Client: What is the starting design, and how does it sit on its target?

The target, a DUF4469 domain-containing protein from Bacteroidales: MAERKTKYSQEIIAILRSEVENVVNRRIVSPADFDFLSQTILNAVKQPISPTTLKRIWGYVKDVGSAYNPERFTLCILAGFVGYRDIEDFIENFNAEDTTTQSGNYFGETISFKEIPVNGKVELRWTPDRVCVLKRISAAEFEVEVSRNAKLRVGDVVEFASLTQNAPAFFSKVMRAGSELVHTYVAGTRTGVTYRILDPNDE

The starting nanobody: DVQLQESGGGLVQAGGSLRLSCAASGSVSDFLSMGWWRQAPGKEREFVARITGGGRIKLADSVKGRFTISIDSAENTLALQMNRLKPEDTAVYYCFALSDGQYWGQGTQVTVSS

This is the structural model for those sequences.
């Protein structure tokens, strides 16, 4: 018989993460962000949560094939940080409050296309199981190098001004070989995209 | 350390209004969030409203449309405008600030008569 875990729904955990990010007015996306968050929580509520534990809660270090479910004590620290007495108090107020509260000014880090050097690559992912890898081929153009389950096709040439974590990606131009048409495209309309700048030495 | 001093509590008839103020002092002017909690006799302290340093506001469902939270960030003065008050709003109201620690005011009594 597998050991029973504390049964906090992933929806509750996700809302708690969002509230933490709202309180610190910062999306938590890089290893340095987790160090920042760990120290900020310790200073504010005098109870520690390690950067490693926070990475697991945010899904940046996770067990294969399963979502991490934190201990009650850890969730109580986070609940206290965002202004609730404990995790049960948070859960009760979540059920009583509308979860449609919009995030603040920053859902995630924004990068300009200019931050990707020529021949550099960026990977985009969004639901359901869609992946595109874009390679910068000129001053402003990117070529689709990998496309999985997406309407963009390998060989398409695209332009975009910027990418923001967990927000829709807007392609201001999409050009396909053999076509004179130029059109626009939005990836991740409902769920947003995640992006990752690929290491230039990934060869 | 942040020191918090509430003012503006008192006795008011149902349907009336009160404005609570909380003056913040101390060596740190920035905050992660500030807000109001309340505690009625025999009940647990409950959330009323909060505003983050980034300006994001959250209100308890029981006070939405009636209460407004605001802050003068230059002076770290927090306000709670309470309109259309009900006897159920009777409680001690506590100012709260989160920064390099958790700071609570001493509370101010709000009594709403029917």

Consultant: The binder's Leu32 in CDR1 rests against target Phe81, and Leu98 in CDR3 against Ala44 and Phe81. Its framework Trp37 meets Gly83. From CDR2, Arg50 forms a salt bridge with Glu19 and Arg56 hydrogen-bonds to Asn22. In CDR3, the Asp100 backbone bonds to Lys46, and Gln102 to the backbone of Gly80.

Numbering is sequential along each chain, without an antibody scheme. All structures and outcomes here come from computed comparisons of predicted interfaces, not from measurement. Each candidate is built on the best design so far, the reference, and judged against it.

Client: What happens with binder Arg56 to Leu, Leu98 to Phe, Asp100 to Tyr and Gly101 to Phe?

Consultant: The candidate scores below the reference and cannot be placed reliably. Leucine cannot make Arg56's side-chain hydrogen bond to target Asn22, and the aromatic rings may crowd CDR3 near target Ala44. No single replacement can be blamed.

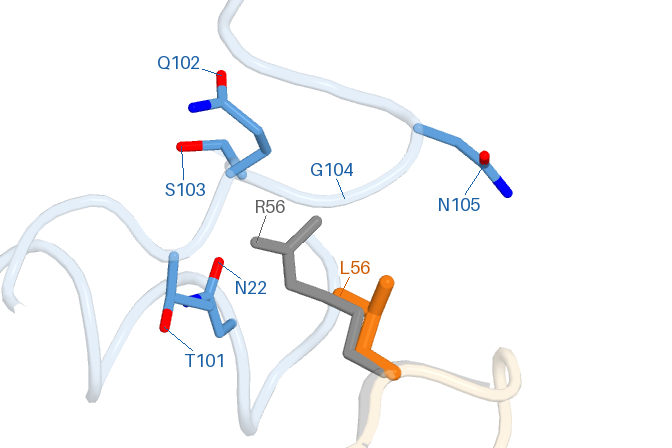
Arg56 to Leu, overlaid on the reference pose near target Asn22, with the old side chain gray, the new one orange and target residues blue. In every panel, a dashed line is a polar contact in that particular model; the discussion ignores those that don't recur across predictions.

Client: And Gln102 to Phe alone?

Consultant: It ranks lower, with an uncertain pose. A phenyl ring cannot reproduce glutamine's hydrogen bond to the target's Gly80 backbone, which may explain the loss.

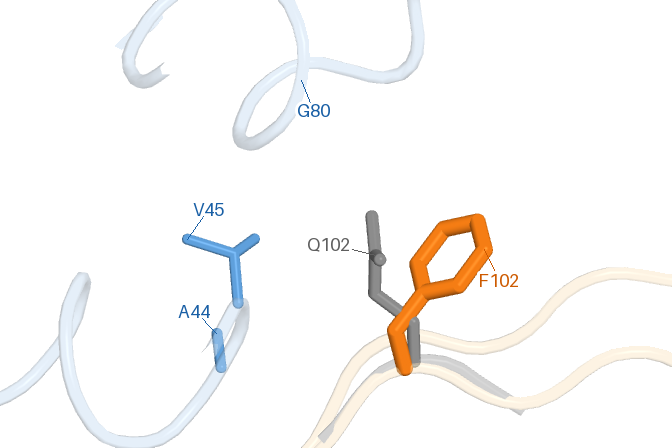
Gln102 to Phe, overlaid on the reference pose beside target Ala44, Val45 and Gly80.

Client: What about Leu32 to Ser, Gly54 to Thr, Gly101 to Asp and Gln102 to Arg?

Consultant: That is a predicted loss, with no dependable pose. Serine offers target Phe81 far less nonpolar surface than leucine, a plausible cost. However, Gln102's bond is also at stake, and both glycines lay at the edge of the contact.

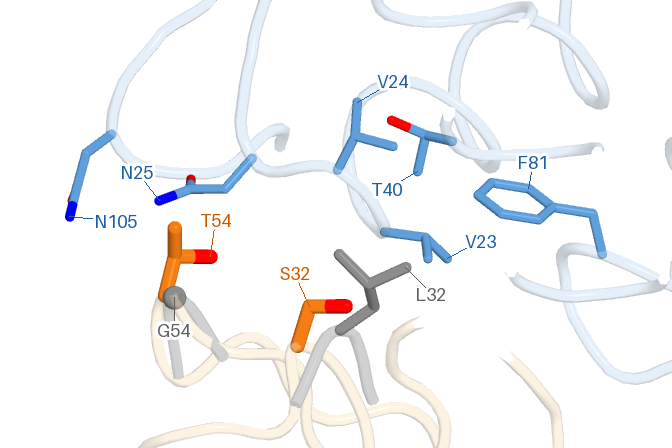
Leu32 to Ser and Gly54 to Thr, overlaid on the reference pose near target Val23, Asn25 and Phe81.

Client: How does Gly54 to Val fare by itself?

Consultant: It is predicted to be deleterious, and the placement becomes doubtful. This CDR2 glycine only grazes target Asn25 and Asn105, so contacts explain little. The loop may need a backbone shape that branched valine resists.

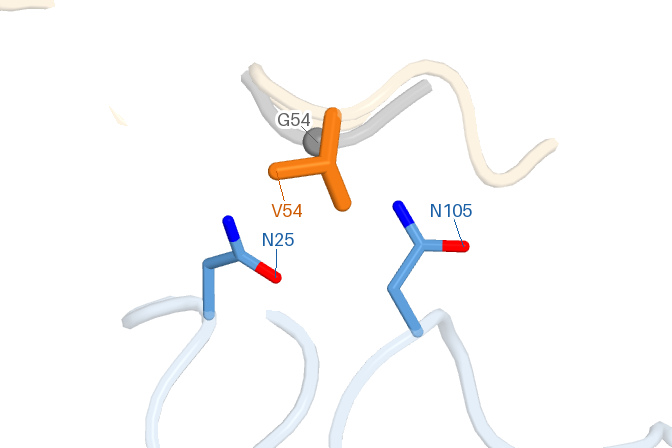
Gly54 to Val, overlaid on the reference pose beside target Asn25 and Asn105.

Client: And Leu98 to Met?

Consultant: It brings a large predicted gain and becomes the reference. Methionine keeps leucine's contacts with target Ala44 and Phe81. Elsewhere, binder Leu32 now reaches Val24, while Thr52 hydrogen-bonds to Asn22 and leans on Val23. The flexible, unbranched side chain probably fits this nonpolar patch more easily, letting the other loops settle.

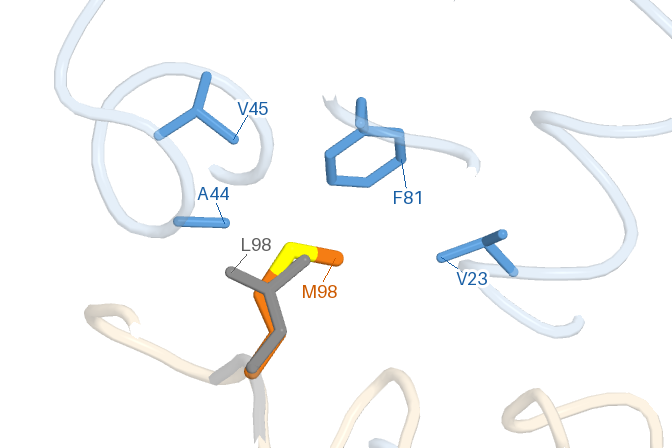
Leu98 to Met, with the old binder overlaid on the new pose, among target Val23, Ala44, Val45 and Phe81.

Client: With Met98 in place, what do Ser29 to Arg, Thr52 to Ser and Gly55 to Ala do?

Consultant: They score far below the reference, leaving the pose unresolved. Ser29 in CDR1 hydrogen-bonded to target Thr127, where arginine may be too long. Serine at 52 keeps a hydroxyl but lacks threonine's methyl, perhaps weakening the contact with Val23. Gly55 made a backbone bond with the target's Gln102.

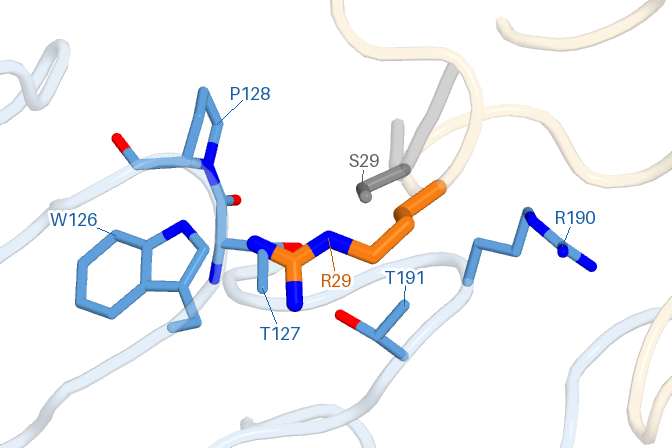
Ser29 to Arg, overlaid on the reference pose near target Thr127 and Arg190.

Client: What of Val28 to Asp, Thr52 to Ser and Gly54 to Asn?

Consultant: The set ranks much lower, without a trustworthy pose. Val28 only brushed target Arg190, whereas Thr52 and the Gly54 backbone both bonded to Asn22. Disturbing that part of CDR2 is a plausible cause, though none of the replacements is isolated.

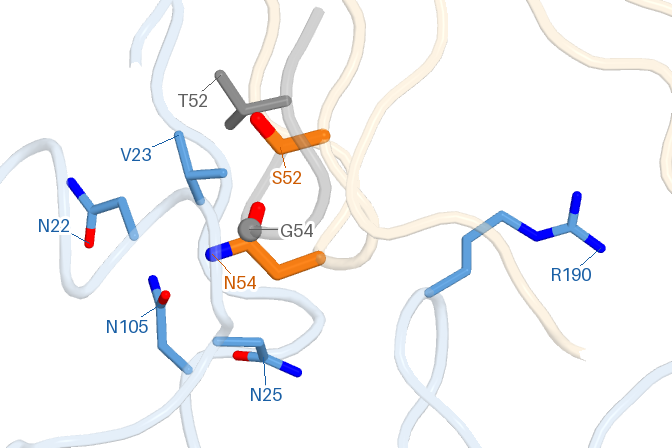
Gly54 to Asn and Thr52 to Ser near target Asn22, Val23 and Asn25.

Client: Suppose the replacements are Arg50 to Pro, Ile57 to Leu, Lys58 to Asn and Ser99 to Asp?

Consultant: The predicted loss is large, and no clear binding position emerges. Arg50 and Ser99 make only marginal contact in this reference, but proline could distort the strand leading into CDR2. Ile57 bonded backbone to backbone with target Thr100, and asparagine may be too short to follow Lys58 onto Tyr84.

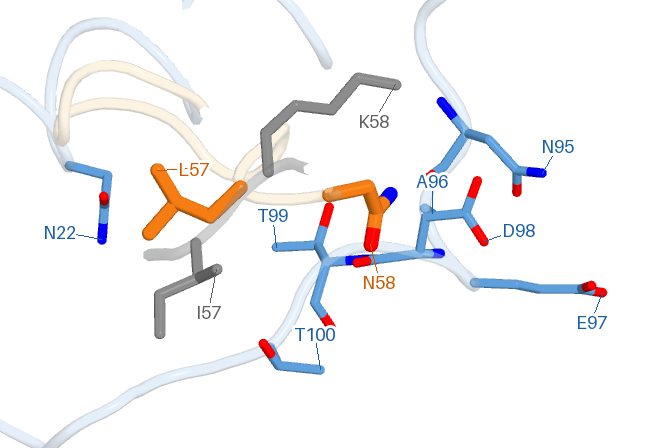
Ile57 to Leu and Lys58 to Asn, overlaid on the reference pose near target Asp98, Thr99 and Thr100.

Client: And Gly54 to Gln, Lys58 to Trp, Met98 to Trp and Gln102 to Ala?

Consultant: Together they are predicted to be strongly deleterious, with the pose in doubt. Rigid tryptophan may not fit where methionine met target Ala44 and Phe81, or where lysine lay against Tyr84. Gly54 changes too, while binder Gln102 was by now hardly in contact.

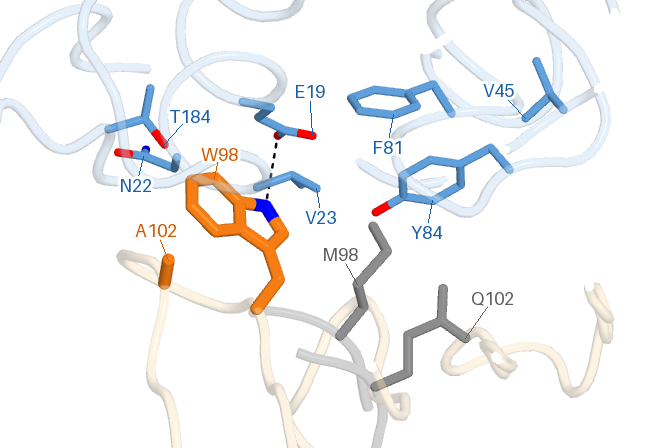
Met98 to Trp and Gln102 to Ala, shown with target Val23, Val45 and Phe81.

Client: What does Gly53 to Thr do alone?

Consultant: It ranks far lower. Glycine skimmed target Asn22, Val23, Asn25, Asn105 and Arg190. Threonine stays near only Val23 and Asn25, and binder Leu32 loses its contact with Thr189. The added bulk may nudge the loops away in this pose.

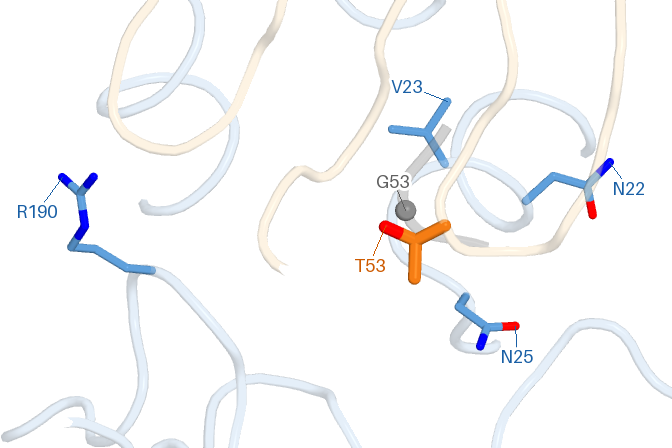
Gly53 to Thr beside target Asn22, Val23, Asn25 and Arg190.

Client: How about Arg50 to Ser, Gly55 to Thr, Arg56 to Tyr and Lys58 to Asn?

Consultant: The candidate scores far below the reference and has no reliable placement. Arg56 was pairing with target Glu19 and touching Asn22 and Thr99. Removing both arginines leaves neither position able to balance Glu19, which may matter, as may shortening Lys58 beside Tyr84.

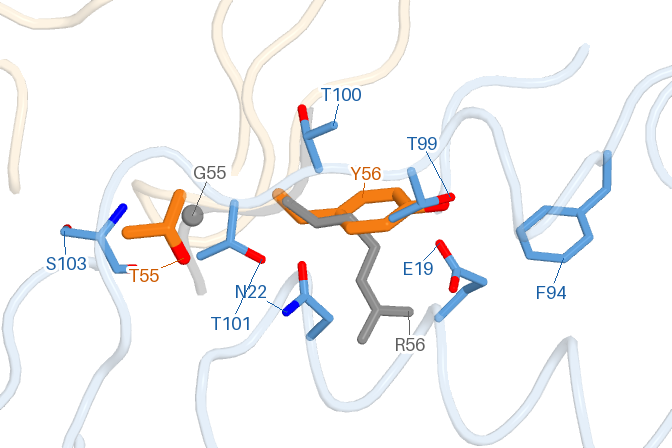
Arg56 to Tyr and Gly55 to Thr, overlaid on the reference pose near target Glu19, Asn22 and Thr99.

Client: And Gly54 to Val, this time alongside Met98?

Consultant: It gives a large predicted loss and an unsettled pose. Here the Gly54 backbone bonded to that of target Asn22. Since valine also lost before that bond existed, loop shape or crowding is the likelier explanation.

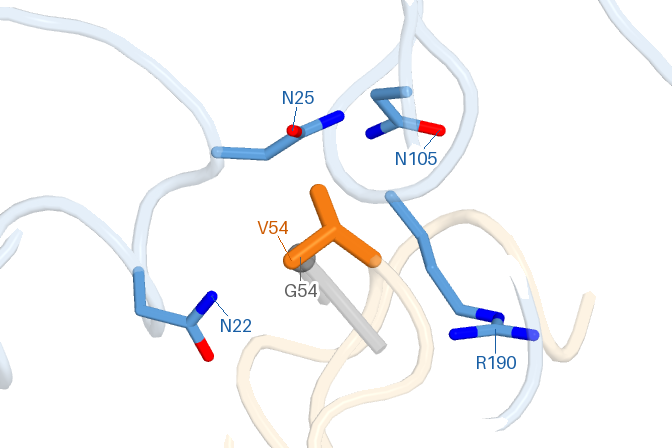
Gly54 to Val, overlaid on the reference pose near target Asn22, Asn25 and Arg190.

Client: What about Gly53 to Glu?

Consultant: It is predicted to be strongly deleterious, and the model cannot position it with confidence. Target Arg190 is nearby, but any attraction seems insufficient. As with threonine, this pose may leave little room for a side chain.

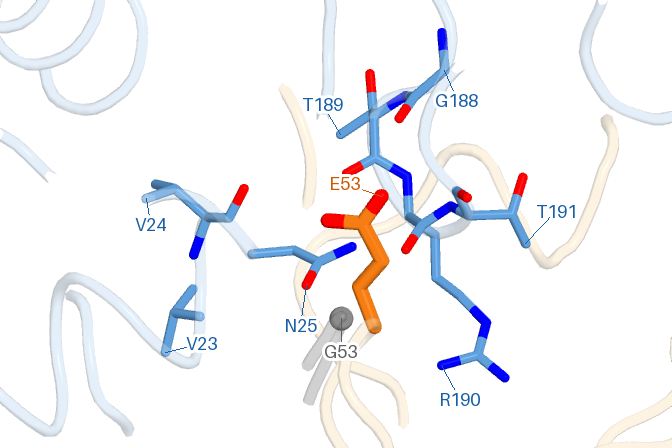
Gly53 to Glu, overlaid on the reference pose near target Val23, Asn25 and Arg190.

Client: How do Ser33 to Tyr, Gly55 to Glu and Arg56 to Ile fare?

Consultant: They score above the reference, and all are carried forward. Ser33 in CDR1 had no steady contact. Tyrosine lies against target Val23 and Val82 and hydrogen-bonds to the backbone of Phe81 and Gly83, using both ring and hydroxyl. Glu55 keeps the backbone bond to target Gln102. Ile56 still touches Asn22, while Arg50 takes over the salt bridge to Glu19.

Binder Trp37 and Met98 also gain contacts with Gly83 and Val45 respectively, although Thr52 and Gly54 lose their bonds to Asn22 and Leu32 leaves Val24. Tyr33 looks the likeliest contributor, but its effect is not isolated.

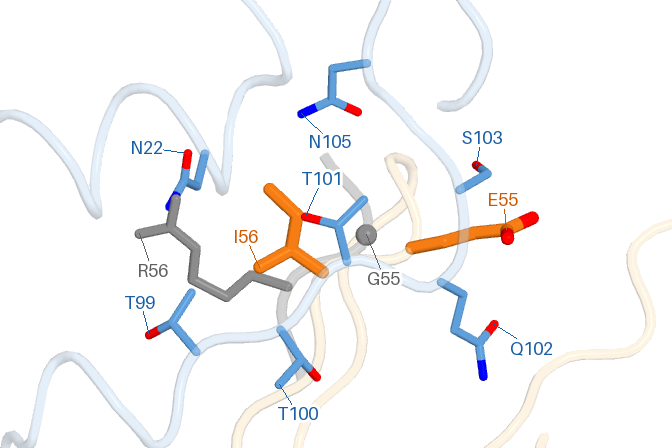
Arg56 to Ile and Gly55 to Glu near target Asn22, Thr99 and Gln102.

Client: And Asp30 to Lys, Phe31 to Ile, Gly53 to Thr and Lys58 to Arg?

Consultant: This is a predicted gain, giving a new reference with a shifted pose. Asp30 was near target Arg130 and Thr189, and Phe31 lay against Arg190, but neither replacement makes steady contact. Arg58 rests on Tyr84, whereas lysine had been pairing with target Asp98. Binder Asp61 and Lys64 also leave Asp98, possibly relieving repulsion between the aspartates, and Leu32 gains Val23.

Thr53 just brushes Asn25. It was costly alone in an earlier reference, so its effect may depend on context, or the other replacements may outweigh it.

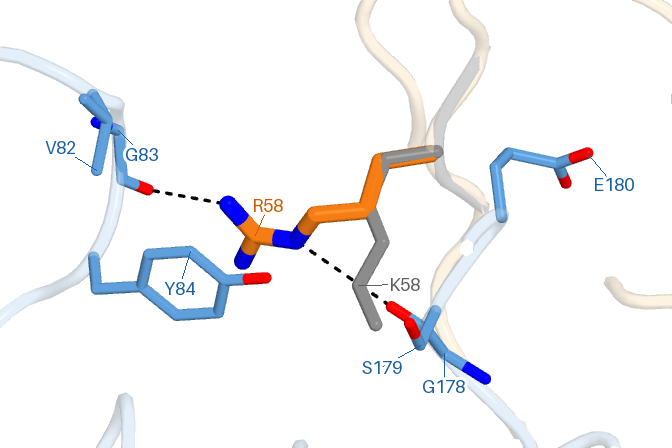
Lys58 to Arg, with the old binder overlaid on the new pose, near target Val82, Gly83 and Tyr84.

Client: Which design comes out best overall?

Consultant: That last candidate, which ranks far above the start and has a confidently predicted interface. It carries Lys30, Ile31, Tyr33, Thr53, Glu55, Ile56, Arg58 and Met98.

Its sequence: DVQLQESGGGLVQAGGSLRLSCAASGSVSKILYMGWWRQAPGKEREFVARITTGEIIRLADSVKGRFTISIDSAENTLALQMNRLKPEDTAVYYCFAMSDGQYWGQGTQVTVSS

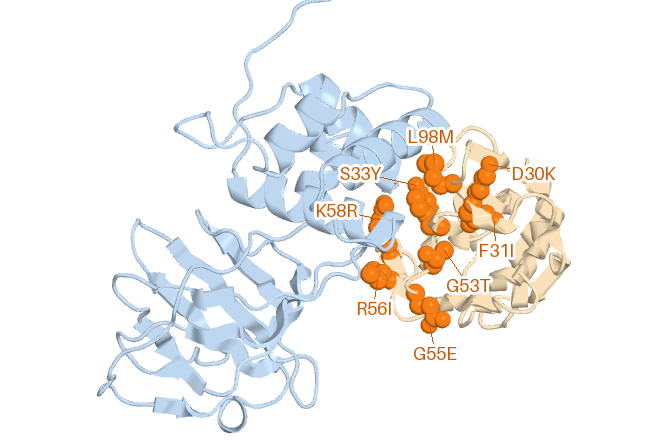
The final complex, with the target pale blue, the binder pale orange and side chains differing from the start as orange spheres.

Client: So what does this target want from a binder?

Consultant: The predictions favor nonpolar cover for its helical patch: Leu32 against target Val23, Thr40 and Phe81, flexible Met98 against Ala44, Val45 and Phe81, and Thr52 against Val23. Met98 is the only gain traced to one replacement. At 33 they favor a ring that can also hydrogen-bond to the target backbone.

Around that patch, positive Arg50 pairs with target Glu19 and bonds to the Val82 backbone, Ile56 covers Asn22, long Arg58 lies on Tyr84, and the Asp100 backbone holds Lys46.

The predictions favor keeping Gly54 and treating side chains at 53 cautiously. They also argue against aromatic rings at 98 and shortening 32, 52 or 58, though that evidence comes only from combined replacements.